The target is a DUF4116 domain-containing protein from Leucothrix pacifica.

Target sequence: MAAVTTYGPSLEYADDSLKKDKDIVMTAVAQSGEALEYADLSLRGDLEVVLTAVDDSTSAFQYASESLRTDKESTLKVTKEEPLSMAFASDELKKDKNFVLEVLDQSWDSYGAFQHVDHSLKSDEEVVLKAIDSSSSAFKYADSSLSRP

Starting binder sequence: SLMETAMKYRYSADELDLALRTVGALGSEYKKSGYTSDETKEAVKEIKEDLVSFIDAYRKAGAGSKALYLALDRLIAKHRALIAARQ

A model of the two together, with the target as the first chain:
Amino acid sequence: MAAVTTYGPSLEYADDSLKKDKDIVMTAVAQSGEALEYADLSLRGDLEVVLTAVDDSTSAFQYASESLRTDKESTLKVTKEEPLSMAFASDELKKDKNFVLEVLDQSWDSYGAFQHVDHSLKSDEEVVLKAIDSSSSAFKYADSSLSRP
Amino acid sequence: SLMETAMKYRYSADELDLALRTVGALGSEYKKSGYTSDETKEAVKEIKEDLVSFIDAYRKAGAGSKALYLALDRLIAKHRALIAARQ
Repeated sequence: MAAVTTYGPSLEYADDSLKKDKDIVMTAVAQSGEALEYADLSLRGDLEVVLTAVDDSTSAFQYASESLRTDKESTLKVTKEEPLSMAFASDELKKDKNFVLEVLDQSWDSYGAFQHVDHSLKSDEEVVLKAIDSSSSAFKYADSSLSRP
Repeated sequence: SLMETAMKYRYSADELDLALRTVGALGSEYKKSGYTSDETKEAVKEIKEDLVSFIDAYRKAGAGSKALYLALDRLIAKHRALIAARQ
């Protein structure tokens, strides 16, 4: 059987049976992470597929299933690999202070992830300190001077 | 720390944002060059320490508010050279 081109952008036009084929979808998202948009819903909920897509494209997490984007453990793994994926975590996770602190603590780009947390947490002293500099408790005492315009 | 430095030299919110975005962008360059997420986290820690050190050096040399921009230029040059040397 001649292999159909597994070019990522062409997944959009593939037959529905091919959009459900994990091997085909994995090849497509490895070439273009944005191809995740065209995968079947079951594969948009598959963490291996989503991590492969996010590795190629920082914004690919927006196409992950709602269940993945609301799941703490899965979202922690995604944001560890790509902190900017925090933009596409569920609103509930973005408001969850303990979850946000875990994301920031593990993150190689904690400020990048911080920009996408819920607005209510952007003035939270503990969250701000974790995002900017995790090495000093002195920020706890200087928070009000920094937050002044 | 970078936050302590920003407070010490009275950097604006925009200046701090530029510094933090530059640090993040260099982190992304490390990650894309093949560093694991844990290795990248350690590299970003080094980037932040370097930035603080360069800012302090330029302030002591009389650069005034230009110290931040000089430090960022030097920071970028150093860390890109380190990434290239690993390859």

All structures and binding effects described here are computed predictions, and none has been measured.

## Candidate 1

What does M3->L/S28->R do to the starting binder, the initial baseline?

Result: The candidate is a much poorer predicted binder. In the baseline, M3 in helix 1 rests against target I132, F139 and L146, and S28 in helix 2 meets target W108. With both replaced, the binder finds no reliable placement, and neither change can be singled out.

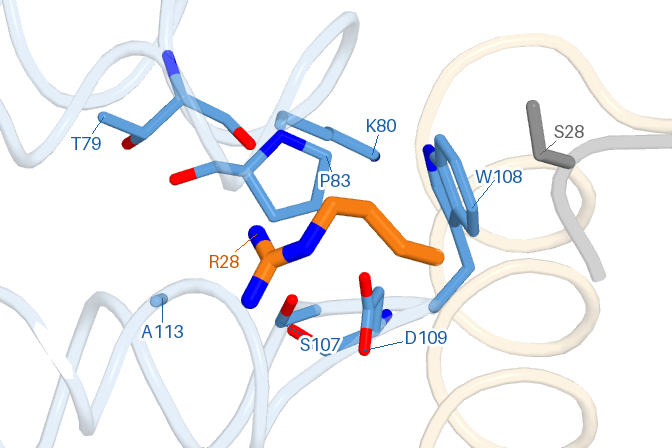
S28->R is overlaid on the baseline pose near target K80, W108 and D109, with the old side chain gray, the new one orange and target residues blue. Only one of the repeated predictions is pictured each time, with dashes for its possible hydrogen bonds; the text follows the consensus of the predictions, so the two can differ.

## Candidate 2

How does D17->W, in helix 2, compare with the baseline?

Result: Predicted binding is about the same. D17 hydrogen-bonds to target Y111, whereas tryptophan lies against Y111, F114, I132 and L146 and bonds to the L146 backbone. The binder shifts, and its L20 loses contact with Y111 and its R21 loses a bond to target Q115. The new nonpolar contacts may merely offset such losses.

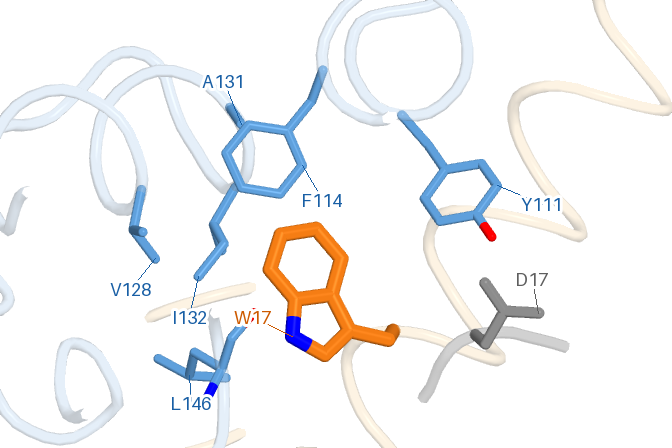
D17->W is shown with target Y111, F114, I132 and L146.

## Candidate 3

What follows from A77->E in helix 4?

Result: The design is predicted to bind far more weakly. A77 has no lasting contact with the target, yet the glutamate version has no dependable bound position. The contacts do not explain this, though the added charge might disturb the binder's own fold.

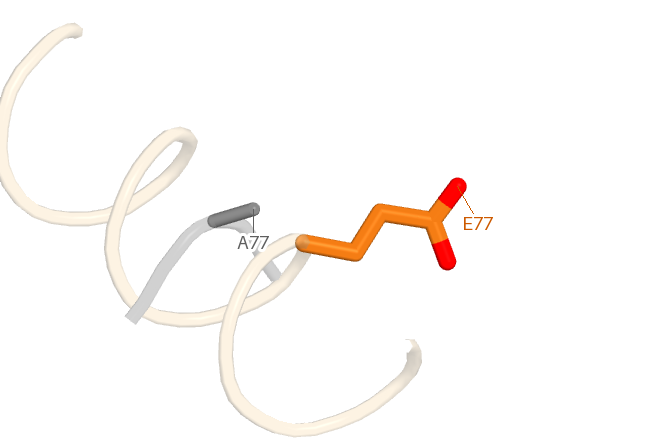
A77->E is overlaid on the baseline pose, with no target residue close enough to draw.

## Candidate 4

What is the effect of L20->T in helix 2?

Result: A much weaker binder is expected. L20 nestles against target Y111 and I132, and with threonine no convincing complex forms. A shorter, more polar side chain probably covers this hydrophobic patch poorly, and threonine is also less suited to a helix.

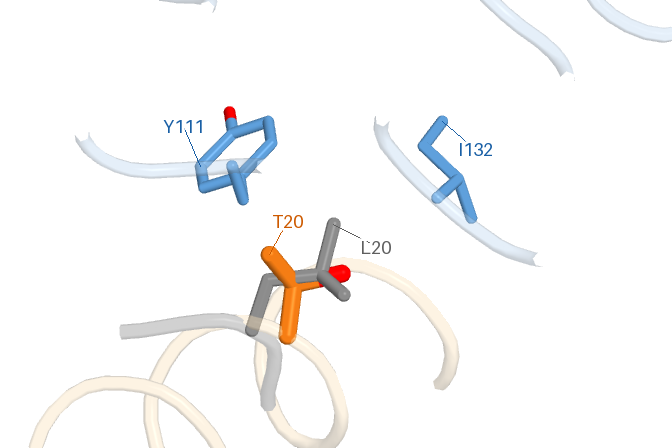
L20->T is overlaid on the baseline pose beside target Y111 and I132.

## Candidate 5

How does the binder fare with R21->F/D38->T?

Result: Its predicted binding hardly changes. R21 gives up its hydrogen bond to target Q115, and phenylalanine finds no steady partner. In helix 3, D38 loses a salt bridge to target K80, which threonine only grazes. The binder shifts, and neither polar link appears essential.

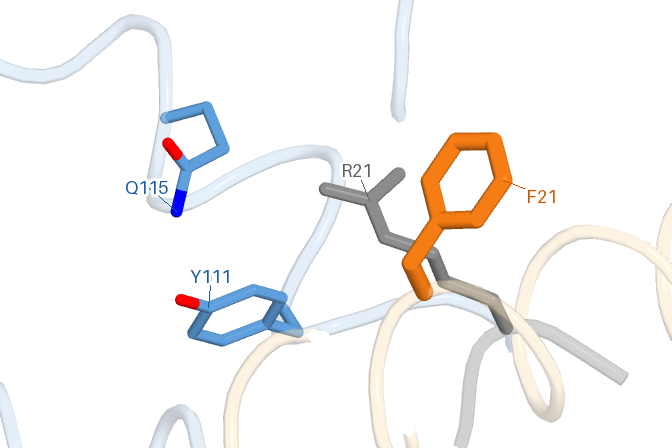
R21->F is shown with target Y111 and Q115.

## Candidate 6

What happens with E4->L/K31->R?

Result: This is a far poorer predicted binder. E4 in helix 1 has no regular target partner, while K31 in helix 2 pairs with target E81 and leans on W108. Arginine keeps the positive charge, yet the candidate settles into no clear pose. Either replacement, or both, could be responsible.

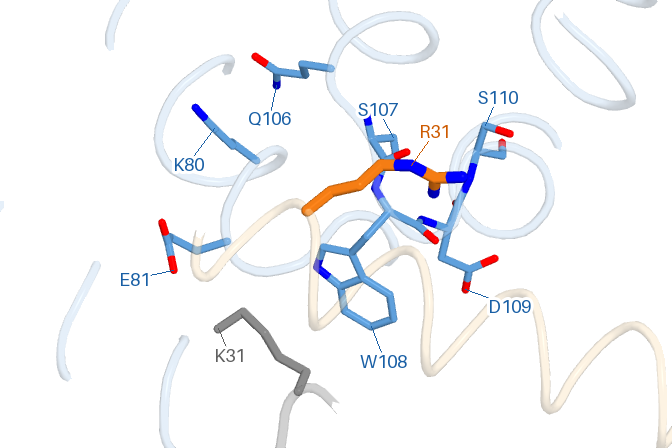
K31->R is overlaid on the baseline pose near target K80, E81 and W108.

## Candidate 7

What does S37->A, in helix 3, change?

Result: The candidate is predicted to bind much more tightly and becomes the baseline. Serine hydrogen-bonds to target E81 and the backbone of K80, while alanine simply sits against both residues. Binder V44 also reaches target W108, though R21 loses its bond to Q115.

Alanine favors helices and has no hydroxyl to strip of water, which may matter more here than the lost hydrogen bonds.

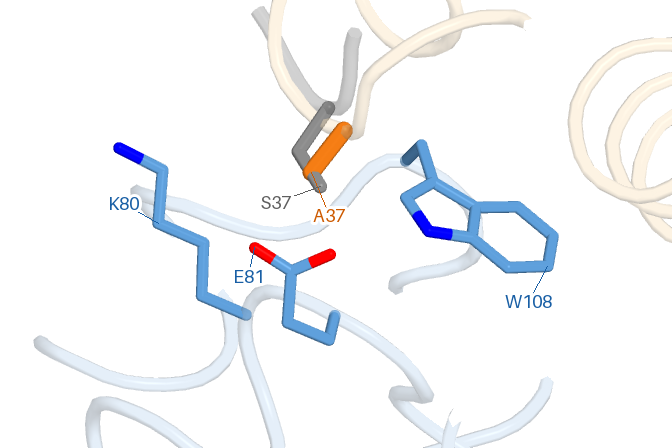
S37->A is shown with target K80, E81 and W108.

## Candidate 8

How does L2->T/M3->K, in helix 1, affect the baseline?

Result: No real change in binding is predicted. Position 2 has no steady target contact either way, and lysine gives up M3's contacts with target I132 and Y141. The binder shifts, bringing its K8, L16 and L20 against target Y141, A142 and F139, respectively, which may compensate.

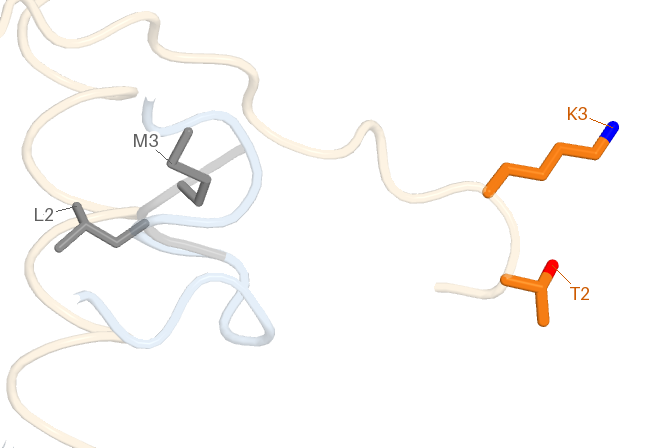
L2->T/M3->K is shown with the old binder overlaid on the new pose and no target residue close enough to draw.

## Candidate 9

What does M3->L/S28->R do when the binder carries A37?

Result: The pair gives a better predicted binder, which becomes the baseline. L3 keeps the contact with target I132 but not Y141. Where S28 touches only W108, arginine lies along target W108 and L84 and forms a salt bridge with E82. Its long stem and positive tip plausibly suit an aromatic ring with an acid nearby, although the two replacements share the credit.

Candidate 1 has the same pair and differs only at position 37, so a replacement's value can depend on the rest of the binder.

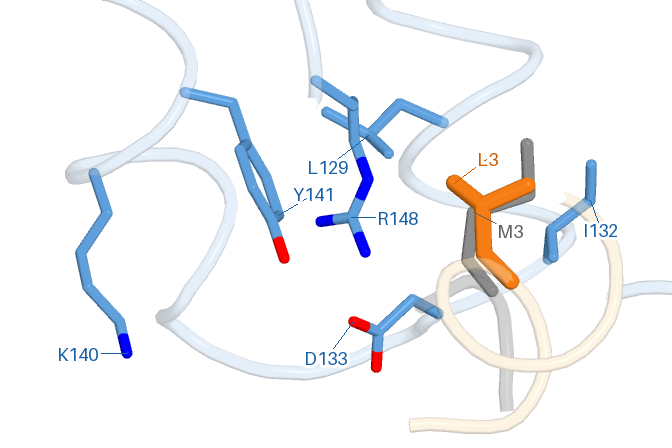
M3->L is shown with target L129, I132, D133 and Y141.

## Candidate 10

What comes of K31->V in helix 2?

Result: The design is expected to bind about as well as the baseline. Valine keeps the contact with target W108 but loses lysine's salt bridges to D55 and E81. Elsewhere, target R148 pairs with binder D17 while nearing the like-charged R21. The lysine's bridges seem dispensable, or are made up for.

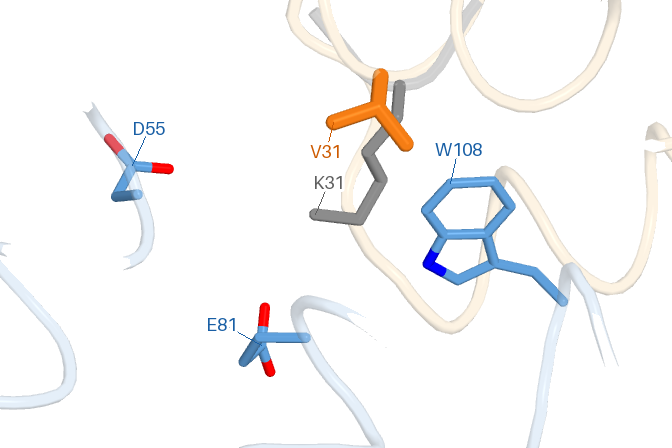
K31->V is shown with target D55, E81 and W108.

## Candidate 11

How does R21->H/K32->R, in helix 2, perform?

Result: Predicted binding stays level. R21, which in this baseline touches target Y111 and bonds to Q115, becomes a histidine that only brushes Y111. At position 32, a faint contact with target D56 becomes a hydrogen bond to its backbone. These changes may cancel, or both may matter little.

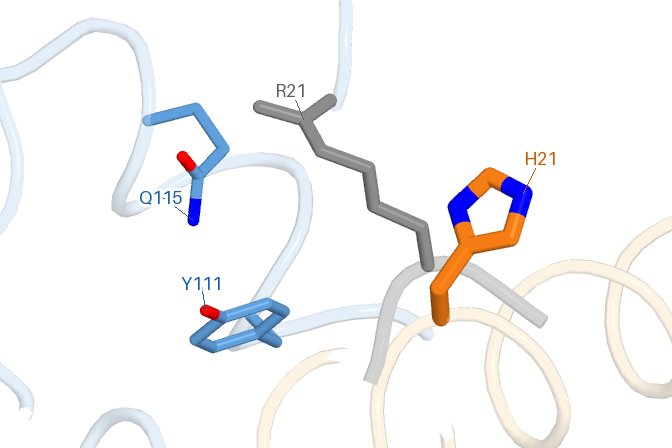
R21->H is shown with target Y111 and Q115.

## Candidate 12

What is the outcome of L3->M/E29->A?

Result: The candidate is a comparable predicted binder. Methionine meets target I132 just as leucine does, and position 29 in helix 2 has no steady partner in either form. This suggests that R28 matters more than L3 in candidate 9, though the change at 29 prevents a clean test.

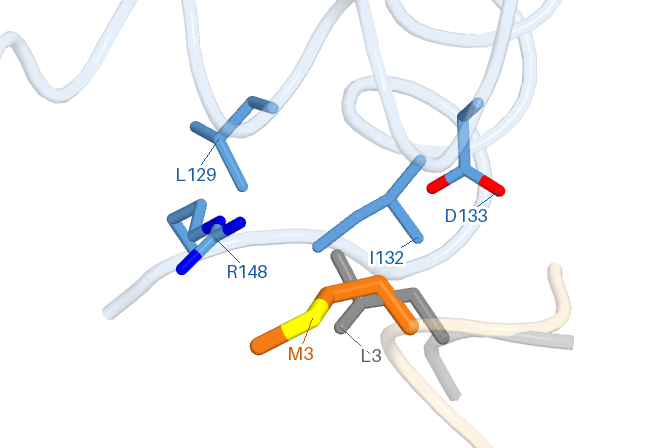
L3->M is shown with target L129, I132, D133 and R148.

## Candidate 13

How does the design respond to A37->E?

Result: It is expected to be a weaker binder. Alanine rests on target K80, while glutamate also reaches E81 and W108 but brings negative charge close to target D55 and E81. Binder K31 loses its salt bridge to E81 as well. Repulsion likely outweighs the extra contact.

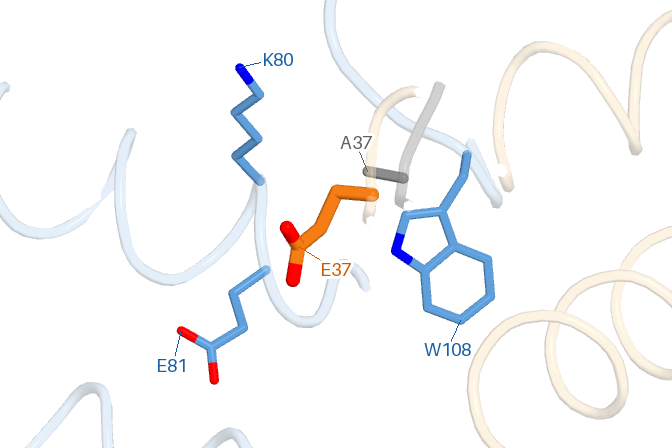
A37->E is shown with target K80, E81 and W108.

## Candidate 14

What does G24->A do in helix 2?

Result: Binding is predicted to be essentially unchanged. Both residues only skim target W108 and D109, and binder R28 slips away from L84. The added methyl group seems to fit without gaining useful contact.

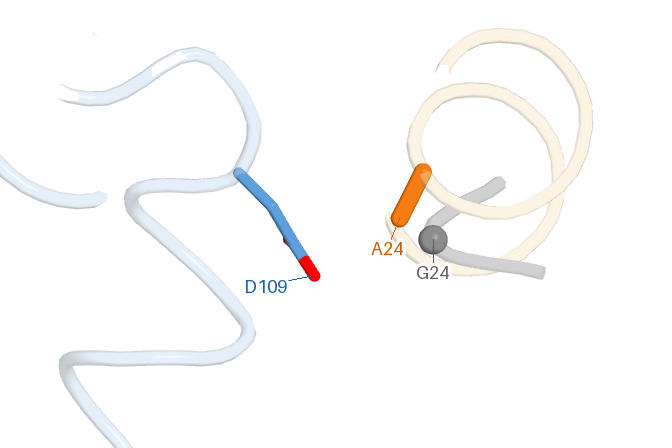
G24->A is shown beside target D109.

## Candidate 15

What follows from E4->T in helix 1?

Result: The candidate matches the baseline in predicted binding. Neither side chain holds a contact with the target, so the charge here appears unimportant.

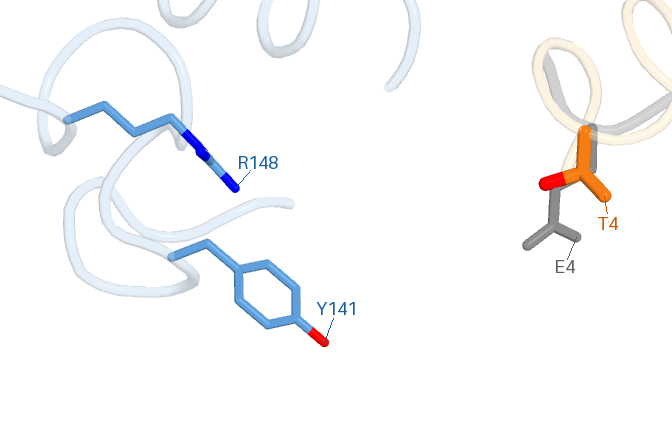
E4->T is shown with target Y141 and R148.

## Candidate 16

What happens with R28->E/A37->S?

Result: The design is predicted to bind much more weakly and has no trustworthy pose. Glutamate replaces the arginine that pairs with target E82, which probably turns attraction into repulsion. Serine also replaces the alanine against K80, undoing candidate 7, so the two effects cannot be separated.

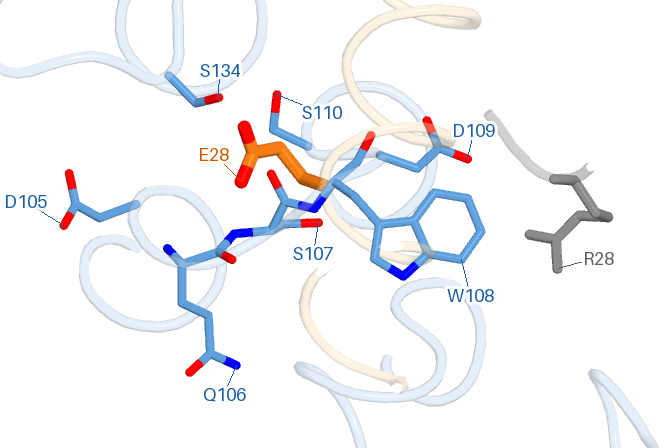
R28->E is overlaid on the baseline pose near target S107, W108 and D109.

## What the predictions favor

The best design is candidate 9, carrying M3->L/S28->R/S37->A. It is a far better predicted binder than the start, with a confidently modelled interface.

Final sequence: SLLETAMKYRYSADELDLALRTVGALGREYKKSGYTADETKEAVKEIKEDLVSFIDAYRKAGAGSKALYLALDRLIAKHRALIAARQ

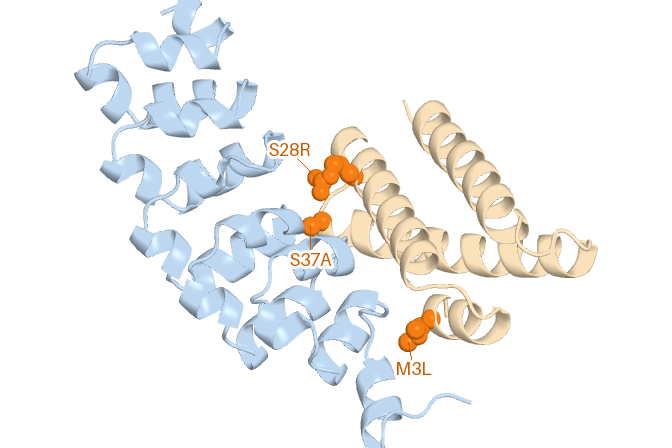
The whole final complex shows the target in pale blue, the binder in pale orange and the side chains that differ from the start as orange spheres.

The predictions most clearly favor small, nonpolar alanine at binder position 37, against target K80. Every candidate without a reliable pose carries S37, so those setbacks may partly reflect a fragile background.

Target W108, in a loop, is surrounded by binder R28, K31, T40 and K41. A long, positive side chain at 28 appears to suit it and the nearby E82, while 31 also accepts valine. Target Y111 and I132 seem to want a sizeable hydrophobic residue at binder position 20, with leucine or methionine at 3 adding contact to I132.

Binder K41 and K48 bond to the target backbone at D105 and I132, but neither is tested. The polar links from positions 17, 21, 31 and 38 can be traded with little predicted effect.

The predictions argue against serine or glutamate at 37, threonine at 20, glutamate at 77 and, less certainly, negative charge at 28.